Biochemist: The target is a ferric siderophore reductase C-terminal domain-containing protein from Streptosporangiaceae, and the binder is a nanobody, numbered sequentially along its chain.

Target: MPVSPRVRELAAMGGYFAVEVGSLGDGWRPVDELIQDADLIASQVVHVAEQLGTKERRVAASILFQGLAARFLSPPVGLLVLHGVAGGFDPSRVHWRPVPHGPLPLRLEEWPLMPVRGDGAGLLYQAVVAGFLKPLAATVGRGVSIAPAILWGNAASALAGSVRALAQYQPQRTEAALTLGRELLAIGVLRGQGTFAARPFFVRRNCCLYYRVPGGGMCGDCVLRYRPARGRNE

Starting design: QVQLQESGGGLVQAGGSLRLSCAASGSILSNNTVGWYRQAPGKEREFVAAISSDGITLYADSVKGRFTISRDNAKNTVYLQMNSLKPEDTAVYYCAVDKPYRPFADYWGQGTQVTVSS

Backbone model:
């Protein structure tokens, strides 16, 4: 089945936007089975910890959640900003498979996209935050002691990354992307998690814990980076 | 850790061709979308072309029909074939890939200069 031009454009924006459309073969499983499976999420946390060189499971869980948040937010945000369409993006229809490296592959058998009239931010919040991220956050929290505010800050940073990528890829869509991003940050658990600004592009309310990764440094959105701290250098 | 290395740049007359290469250690290129970007003096970095892990391509309008992105998984290399070059294609060209689990924190190369003389 040929991939529509709209979906093809997403794939080329990077692995966080890419979604395949076509028949489901061996190895593809519903995302429901990933985001609700505590043992599978725990094994992914261990894998991320090994890749990062850390034994701190809550650090790995924080980073895993941000990566998955970006993975589930980016495609529908991209389609809405680029084409004004949405729909059909839910954990029972979206499938995943494991890969050794890179962002999680996603595939739908069919993607019944519809023009959006009106509240696109509300639609995306219900489809992604409520549909994917809240169940995932609950599953992560059963396996790892991590403050929910860290997870929702990570979702806000993931959203900001999608907006930044769209602005870089399609500069003429920058205001549309920022408008959608601000609207999403006014809803529910994303409310008050961060602010778009001129410099830096986005500042989140709380720390993503990435600074604890060996060799990692502070993330670009990190509250610790933009505070006038009186700690020692180094 | 991961380093990308662009090569194949140089000076070429308008109408000419160049082939850029993007190489990396390990298999990072074969499993990821790879993008080419360029930055001319005094301008912002702009998107040129990208190829997904499954071979789906996208091009900026300014290069469609002239540039071809491709991948060779056996060599862990991504190529940008640039034909019918114009002076406005003059820029430093960069390849980039997404990091696992750190969204939008790309790995970038140091870039390769392409200069198209009129």
């Amino acid at each position: 089945m040929p991939v529509s031009p709209r979906v093809r454009e997403l794939a080329a924006m990077g692995g966080y936007f890419a979604v395949e459309v076509g028949s489901l073969g061996d190895g593809w499983r519903p995302v429901d089975e990933l985001i609700q499976d505590a043992d599978l999420i725990a094994s992914q946390v261990v894998h991320v910890a090994e890749q990062l060189g850390t034994k701190e499971r809550r650090v790995a869980a924080s980073i895993l959640f941000q990566g998955l948040a970006a993975r589930f937010l980016s495609p529908p945000v991209g389609l809405l900003v680029l084409h004004g369409v949405a729909g059909g993006f839910d954990p029972s229809r979206v499938h995943w498979r494991p890969v050794p490296h890179g962002p999680l592959p996603l595939r739908l058998e069919e993607w019944p996209l519809m023009p959006v009239r009106g509240d696109g931010a509300g639609l995306l919040y219900q489809a992604v935050v409520a549909g994917f991220l809240k169940p995932l956050a609950a599953t992560v929290g059963r396996g790892v002691s991590i403050a929910p505010a860290i997870l929702w800050g990570n979702a806000a940073s993931a959203l900001a990354g999608s907006v930044r990528a769209l602005a870089q890829y399609q500069p003429q869509r920058t205001e549309a992307a920022l408008t959608l991003g601000r609207e999403l940050l006014a809803i529910g658990v994303l409310r008050g998690q961060g602010t778009f600004a001129a410099r830096p592009f986005f500042v989140r309310r709380n720390c993503c814990l990435y600074y604890r990764v060996p060799g990692g440094g502070m993330c670009g959105d990190c509250v610790l980076r933009y505070r006038p701290a009186r700690g020692r250098n180094e | 850790q991961v380093q990308l290395q662009e090569s194949g740049g140089g000076l070429v007359q308008a109408g000419g061709s160049l082939r850029l290469s993007c190489a990396a250690s390990g298999s990072i290129l074969s499993n990821n979308t790879v993008g080419w970007y360029r930055q001319a003096p005094g301008k912002e970095r702009e998107f040129v072309a990208a190829i997904s892990s499954d071979g789906i391509t996208l091009y900026a309008d300014s290069v469609k029909g002239r540039f071809t992105i491709s991948r060779d998984n056996a060599k862990n290399t991504v190529y940008l074939q640039m034909n019918s070059l114009k002076p406005e294609d003059t820029a430093v060209y960069y390849c980039a890939v997404d990091k696992p689990y750190r969204p939008f924190a790309d790995y970038w190369g140091q870039g390769t200069q392409v200069t198209v003389s009129s």

How does it sit?

Structural biologist: Structures and binding changes here are all computed, not measured. The nanobody's CDR3 runs past target Tyr16, with its Tyr101, Pro103 and Phe104 against neighbouring helices. Its CDR1 and CDR2 meet the target from Arg8 to Gly14, and framework Phe47 rests on target Tyr169.

Biochemist: Call the best design so far the template. If T33R with L58F were built, would it beat the starting template?

Structural biologist: Most likely, and by far. In CDR1, Arg33 hydrogen-bonds to the backbone of target Ala12, where threonine bonded to Ala11, and adds packing on Met13. In CDR2, Phe58 covers target Arg8, Ala11 and Ala12, where leucine met Glu9 and Ala12. Binder Phe47 gains a backbone bond to target Gln168, and binder Asp54 no longer crowds the like-charged target Glu20. Either mutation could be responsible; both enter the template.

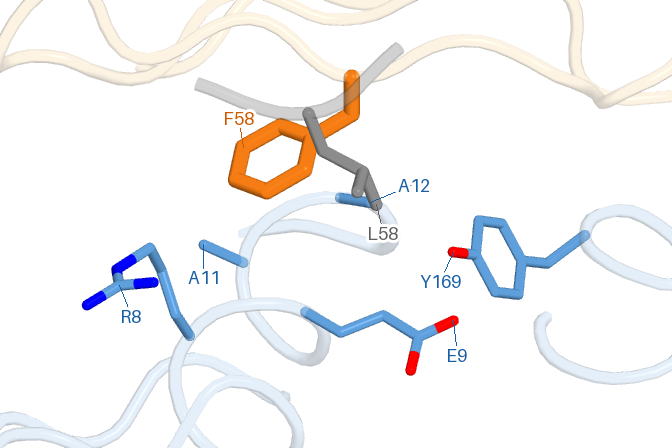
L58F beside target Arg8, Ala11 and Ala12, with the old side chain gray, the new one orange and target residues blue. In every panel, a dashed line is a polar contact in that particular model; only those that persist from model to model count as bonds in the text.

Biochemist: Does Y101F with F104T bind more tightly than the template?

Structural biologist: No, less tightly, by prediction. Phe101 loses tyrosine's hydrogen bond to target His47, though it adds Leu52 and Ile63. Thr104 bonds to target Gln66 but abandons the ring's packing on Tyr16, Phe17, Gly161, Ser162 and Ala165, and the pose shifts. One polar contact probably cannot replace that much buried surface.

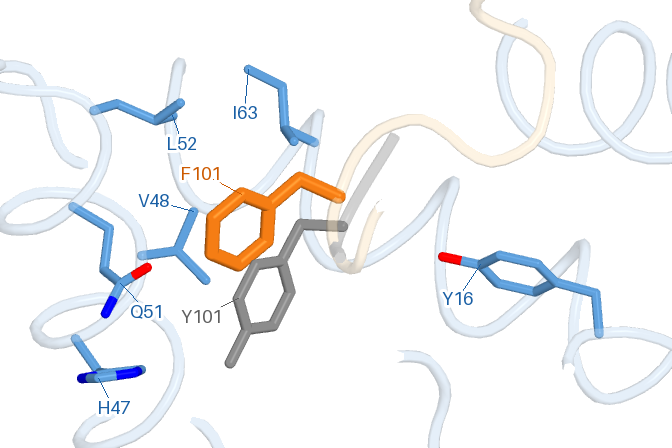
Y101F near target His47, Val48, Leu52 and Ile63.

Biochemist: Judge A50L with P103L: does binding drop?

Structural biologist: Yes, predicted binding drops steeply, with no reliable pose. In the template, CDR2's Ala50 only grazes target Ala12, while Pro103 nestles against target Tyr16, Gln66, Gly67 and Ala70. Leucine may be too bulky at either site.

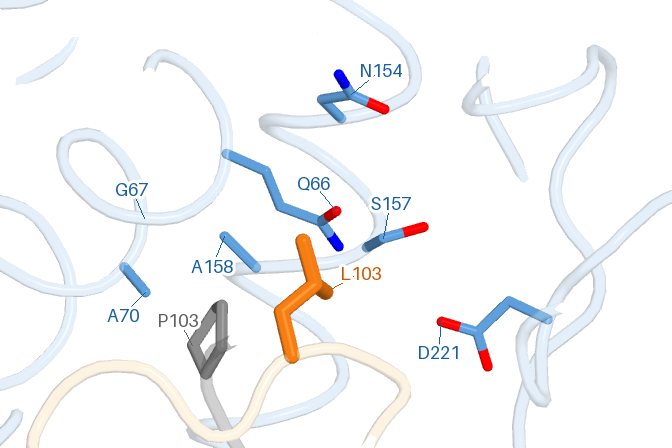
P103L overlaid on the template's pose, near target Gln66, Gly67 and Ala70.

Biochemist: Would D98T with F104S bind less well?

Structural biologist: Yes, far less well in the model, which cannot place it confidently. The variant removes both the aspartate that bonds to target Gly15's backbone and the ring at 104, which a small polar serine seems unlikely to replace.

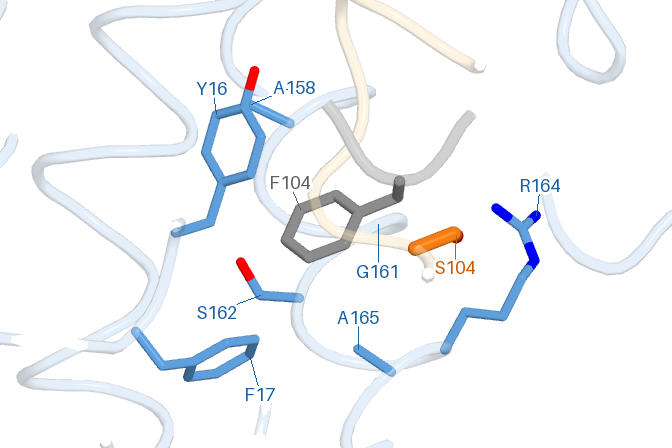
F104S near target Tyr16, Phe17 and Ala165.

Biochemist: Would P100R with R102A outdo the template?

Structural biologist: It is predicted to fall far short. Where proline hardly touched, Arg100 bonds to target Tyr16 and Val99 and packs on Gly102. But Ala102 forfeits arginine's hydrogen bond to target Gln66 and its packing on Tyr210, which may outweigh those gains.

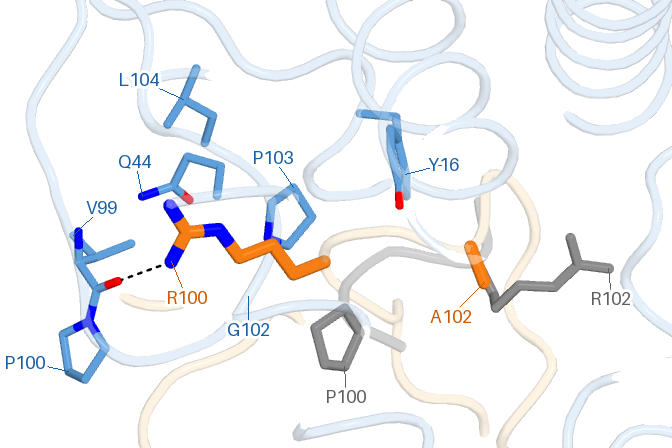
P100R and R102A near target Tyr16, Val99 and Gly102.

Biochemist: Does P100V with F104Y hold on more tightly?

Structural biologist: No, much less tightly, as modelled. Val100 gains a backbone bond to target Tyr16, and Tyr104 keeps the ring's contacts while adding target Ala70 and a bond to Ser74. The contacts don't explain the loss.

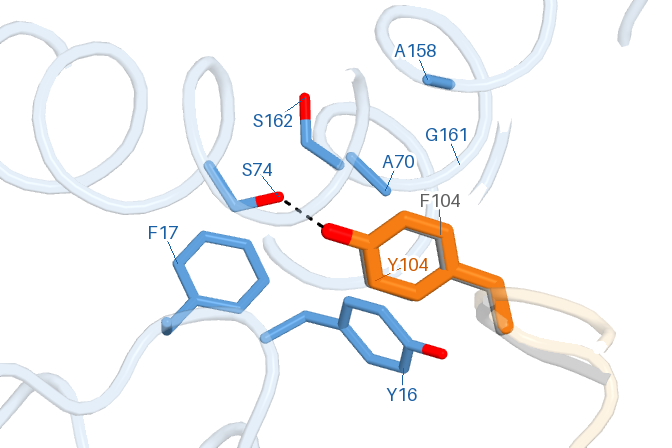
F104Y near target Phe17, Ala70 and Ser74.

Biochemist: Does binding fall with Y101Q and R102Y?

Structural biologist: Yes, sharply in the prediction, and no dependable pose emerges. Polar glutamine replaces a ring that lay against target Val48 and Gln51, and tyrosine may be unable to reproduce arginine's flexible reach to target Gln66 and Tyr210.

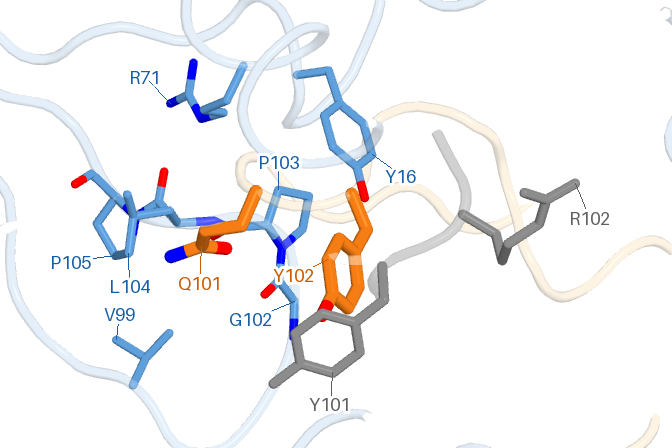
Y101Q and R102Y overlaid on the template's pose, near target Tyr16, Arg71 and Pro103.

Biochemist: Would K99G with P103T be a weaker binder?

Structural biologist: Yes, it is expected to be much weaker, and its placement is uncertain. Lys99 only brushed target Tyr16, but adding glycine while removing proline could loosen CDR3, besides disturbing the fit against target Gly67 and Ala70.

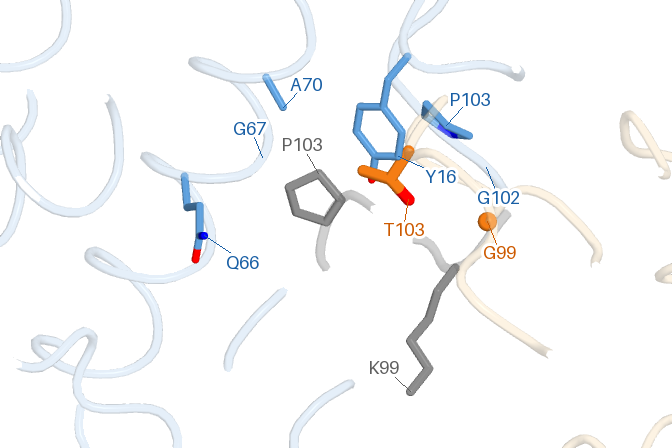
K99G and P103T overlaid on the template's pose, near target Tyr16, Gly67 and Ala70.

Biochemist: If P103S with F104A were made, would it come out ahead?

Structural biologist: Probably far behind; the model settles on no pose. Both rings that packed on target Tyr16 become small side chains, presumably leaving too little nonpolar surface to seat the loop.

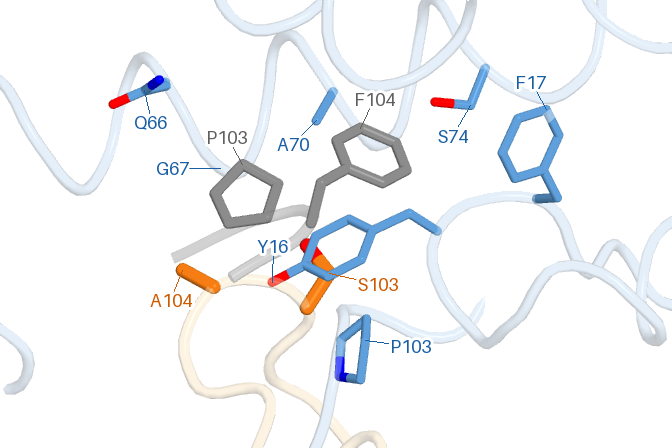
P103S and F104A overlaid on the template's pose, near target Tyr16, Phe17 and Ala70.

Biochemist: Is binding tighter with F58L and Y101F?

Structural biologist: No, it is predicted to be far looser. Back at leucine, position 58 keeps only target Ala12, and Phe101 lacks the bond to target His47. Binder Arg33 also leaves target Met13, and Phe47 loses its bond to target Gln168. The smaller residue at 58 may unsettle that flank, though it isn't tested alone.

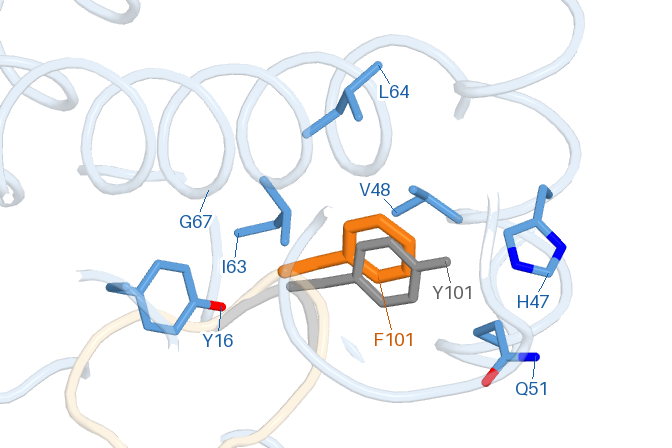
Y101F near target His47, Val48 and Gln51.

Biochemist: Judge D98E with K99N: does binding decline?

Structural biologist: No, predicted binding climbs, and both mutations join the template. Glu98 keeps the bond to target Gly15's backbone, and Asn99 just skims target Tyr16 and Tyr210. Binder Phe47 and Tyr101 even lose some packing, so the contacts leave the gain unexplained.

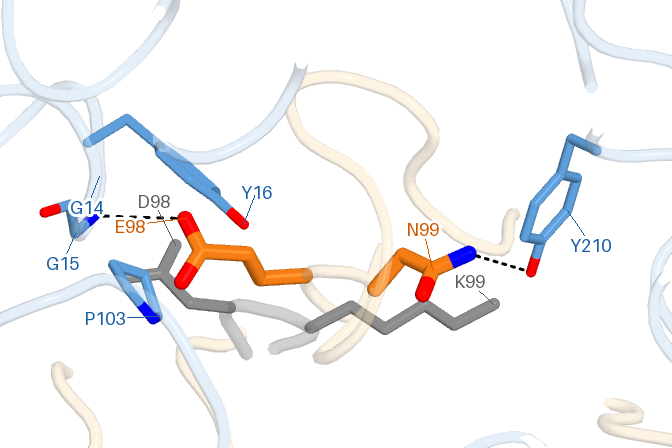
D98E and K99N near target Gly15, Tyr16 and Tyr210.

Biochemist: Would F104L with D106S bind less well than this template?

Structural biologist: Yes, much less well by prediction. Leu104 keeps most of the ring's neighbours but misses target Ala165, and position 106 has no stable contact either way. Leucine may underfill the site, although Asp106 could matter indirectly.

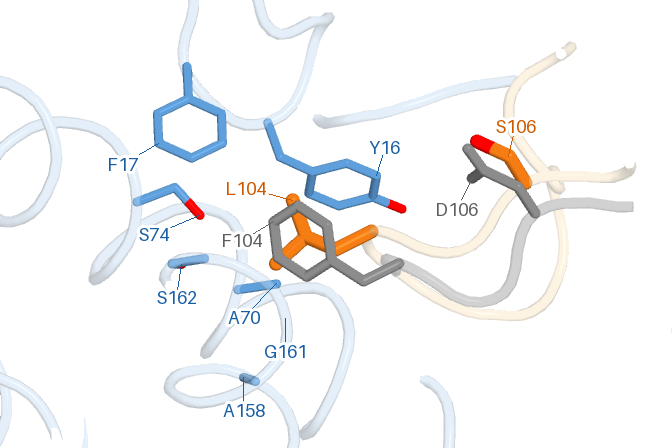
F104L and D106S, with target Tyr16, Phe17 and Gly161.

Biochemist: Would P103K with F104L surpass the template?

Structural biologist: Most likely it trails badly, and it has no trustworthy pose. Besides shrinking the side chain at 104, it puts a long, charged lysine where compact proline lay against target Gly67 and Ala70, plausibly a poor fit.

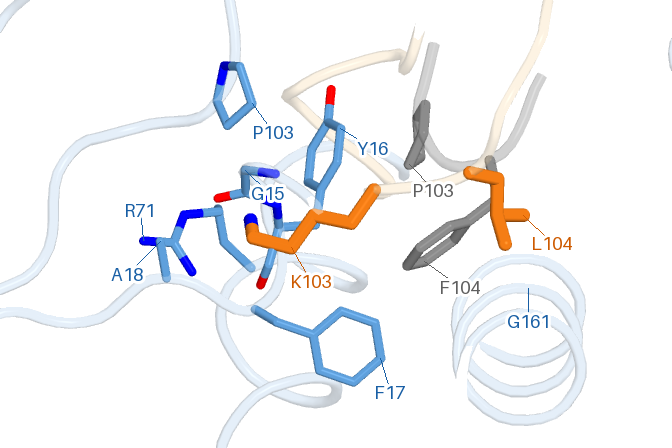
P103K and F104L overlaid on the template's pose, near target Tyr16, Phe17 and Arg71.

Biochemist: Does Y101F with R102E grip more tightly?

Structural biologist: No, the modelled grip is far weaker. Phe101 packs on target Gln51 and Leu52 just as the template's tyrosine does. Glu102 reverses the charge and trades target Gln66 and Tyr210 for Cys219, making it the likelier cause.

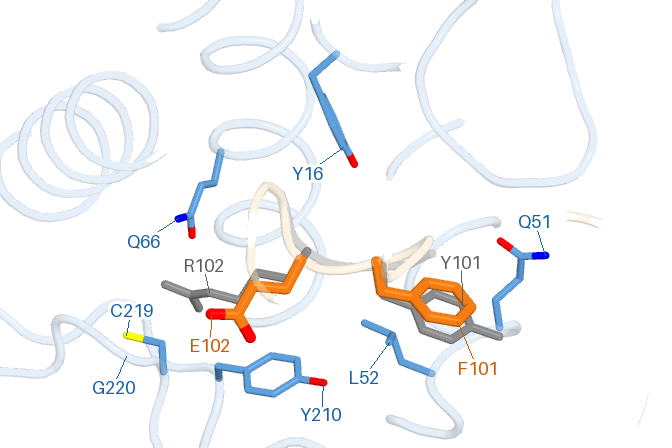
Y101F and R102E near target Gln51, Gln66, Tyr210 and Cys219.

Biochemist: Does binding suffer with R102G and P103Y?

Structural biologist: Yes, heavily in the prediction, with no convincing pose. Glycine offers no side chain to target Gln66 or Tyr210, and tyrosine may overfill the space proline occupied.

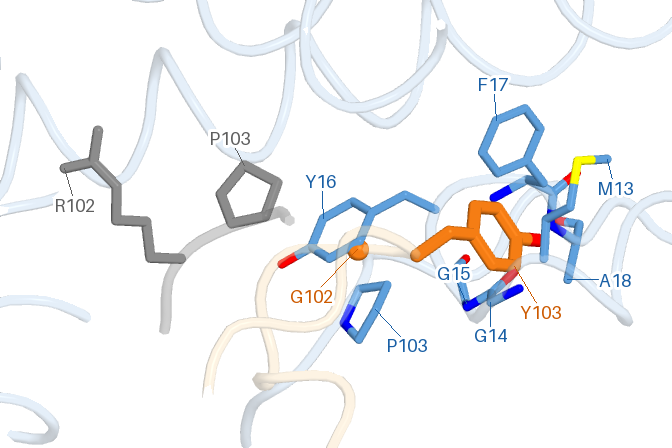
R102G and P103Y overlaid on the template's pose, near target Gly15, Tyr16 and Phe17.

Biochemist: Would R33I with F58L bind more weakly?

Structural biologist: Yes, far more weakly, as computed. Ile33 still touches target Gly14, but its side chain cannot hydrogen-bond to Ala12. Leu58 leaves target Ala11 and picks up Met13 and Tyr169 as the pose shifts. Binder Phe47 again loses target Gln168, hinting that Phe58 helps hold this flank.

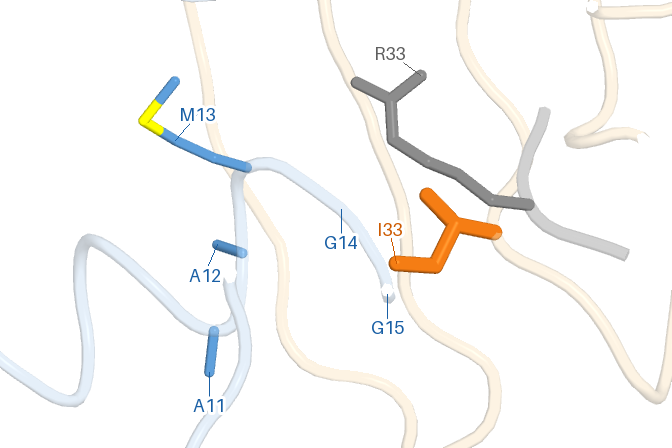
R33I near target Ala12, Met13 and Gly14.

Biochemist: If P100T with Y101L were built, would it beat the template?

Structural biologist: Most likely, yes, so both are kept. Thr100 exchanges proline's backbone bond to target Gly102 for one to Tyr16, and packs on target Gly102 and Pro103. Leu101 adds target Val48 to Gln51 and Leu52, and binder Asn99 gains a backbone bond to target Tyr16. Leucine may suit that largely nonpolar patch, though the credit can't be divided.

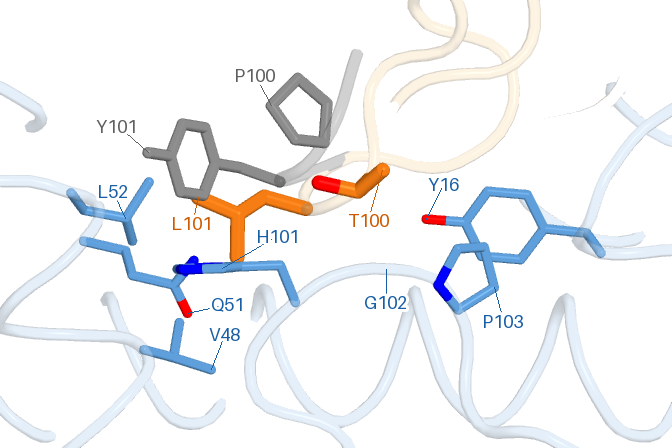
P100T and Y101L near target Tyr16, Val48, Leu52 and Gly102.

Biochemist: Which design is best overall?

Structural biologist: That one, carrying T33R, L58F, D98E, K99N, P100T and Y101L. Its interface is confidently modelled, and its predicted binding is far better than at the start.

Final design: QVQLQESGGGLVQAGGSLRLSCAASGSILSNNRVGWYRQAPGKEREFVAAISSDGITFYADSVKGRFTISRDNAKNTVYLQMNSLKPEDTAVYYCAVENTLRPFADYWGQGTQVTVSS

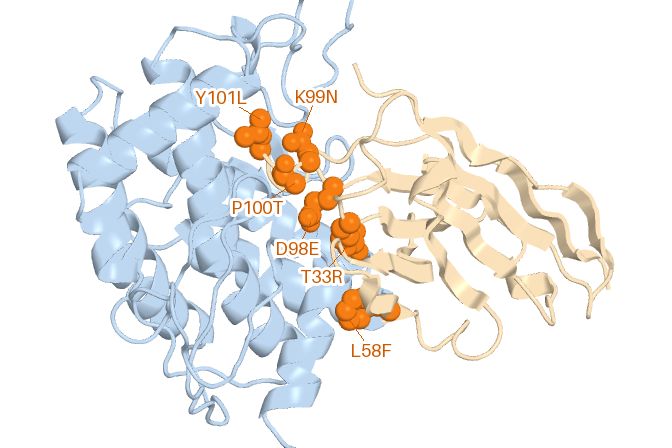
The final complex, with the target pale blue, the binder pale orange and side chains that differ from the start as orange spheres.

Biochemist: What does this target want from a binder?

Structural biologist: The predictions favor a CDR3 fitted around target Tyr16: compact proline at 103, phenylalanine at 104 against target Phe17 and Ala165, and arginine at 102 reaching target Tyr210. Before those, they favor glutamate at 98 bonding to target Gly15, Asn99 and Thr100 bonding through their backbones to target Tyr16, and leucine at 101 against target Val48 and Leu52. On the flank, they favor Arg33 and aromatic Phe58 over target Ala12, with Phe47 against target Gln168 and Tyr169.

They argue against replacing binder Arg102, Pro103 or Phe104, even conservatively at 104, and against returning 58 to leucine. Every mutation came paired with another, so each single-position preference remains an inference.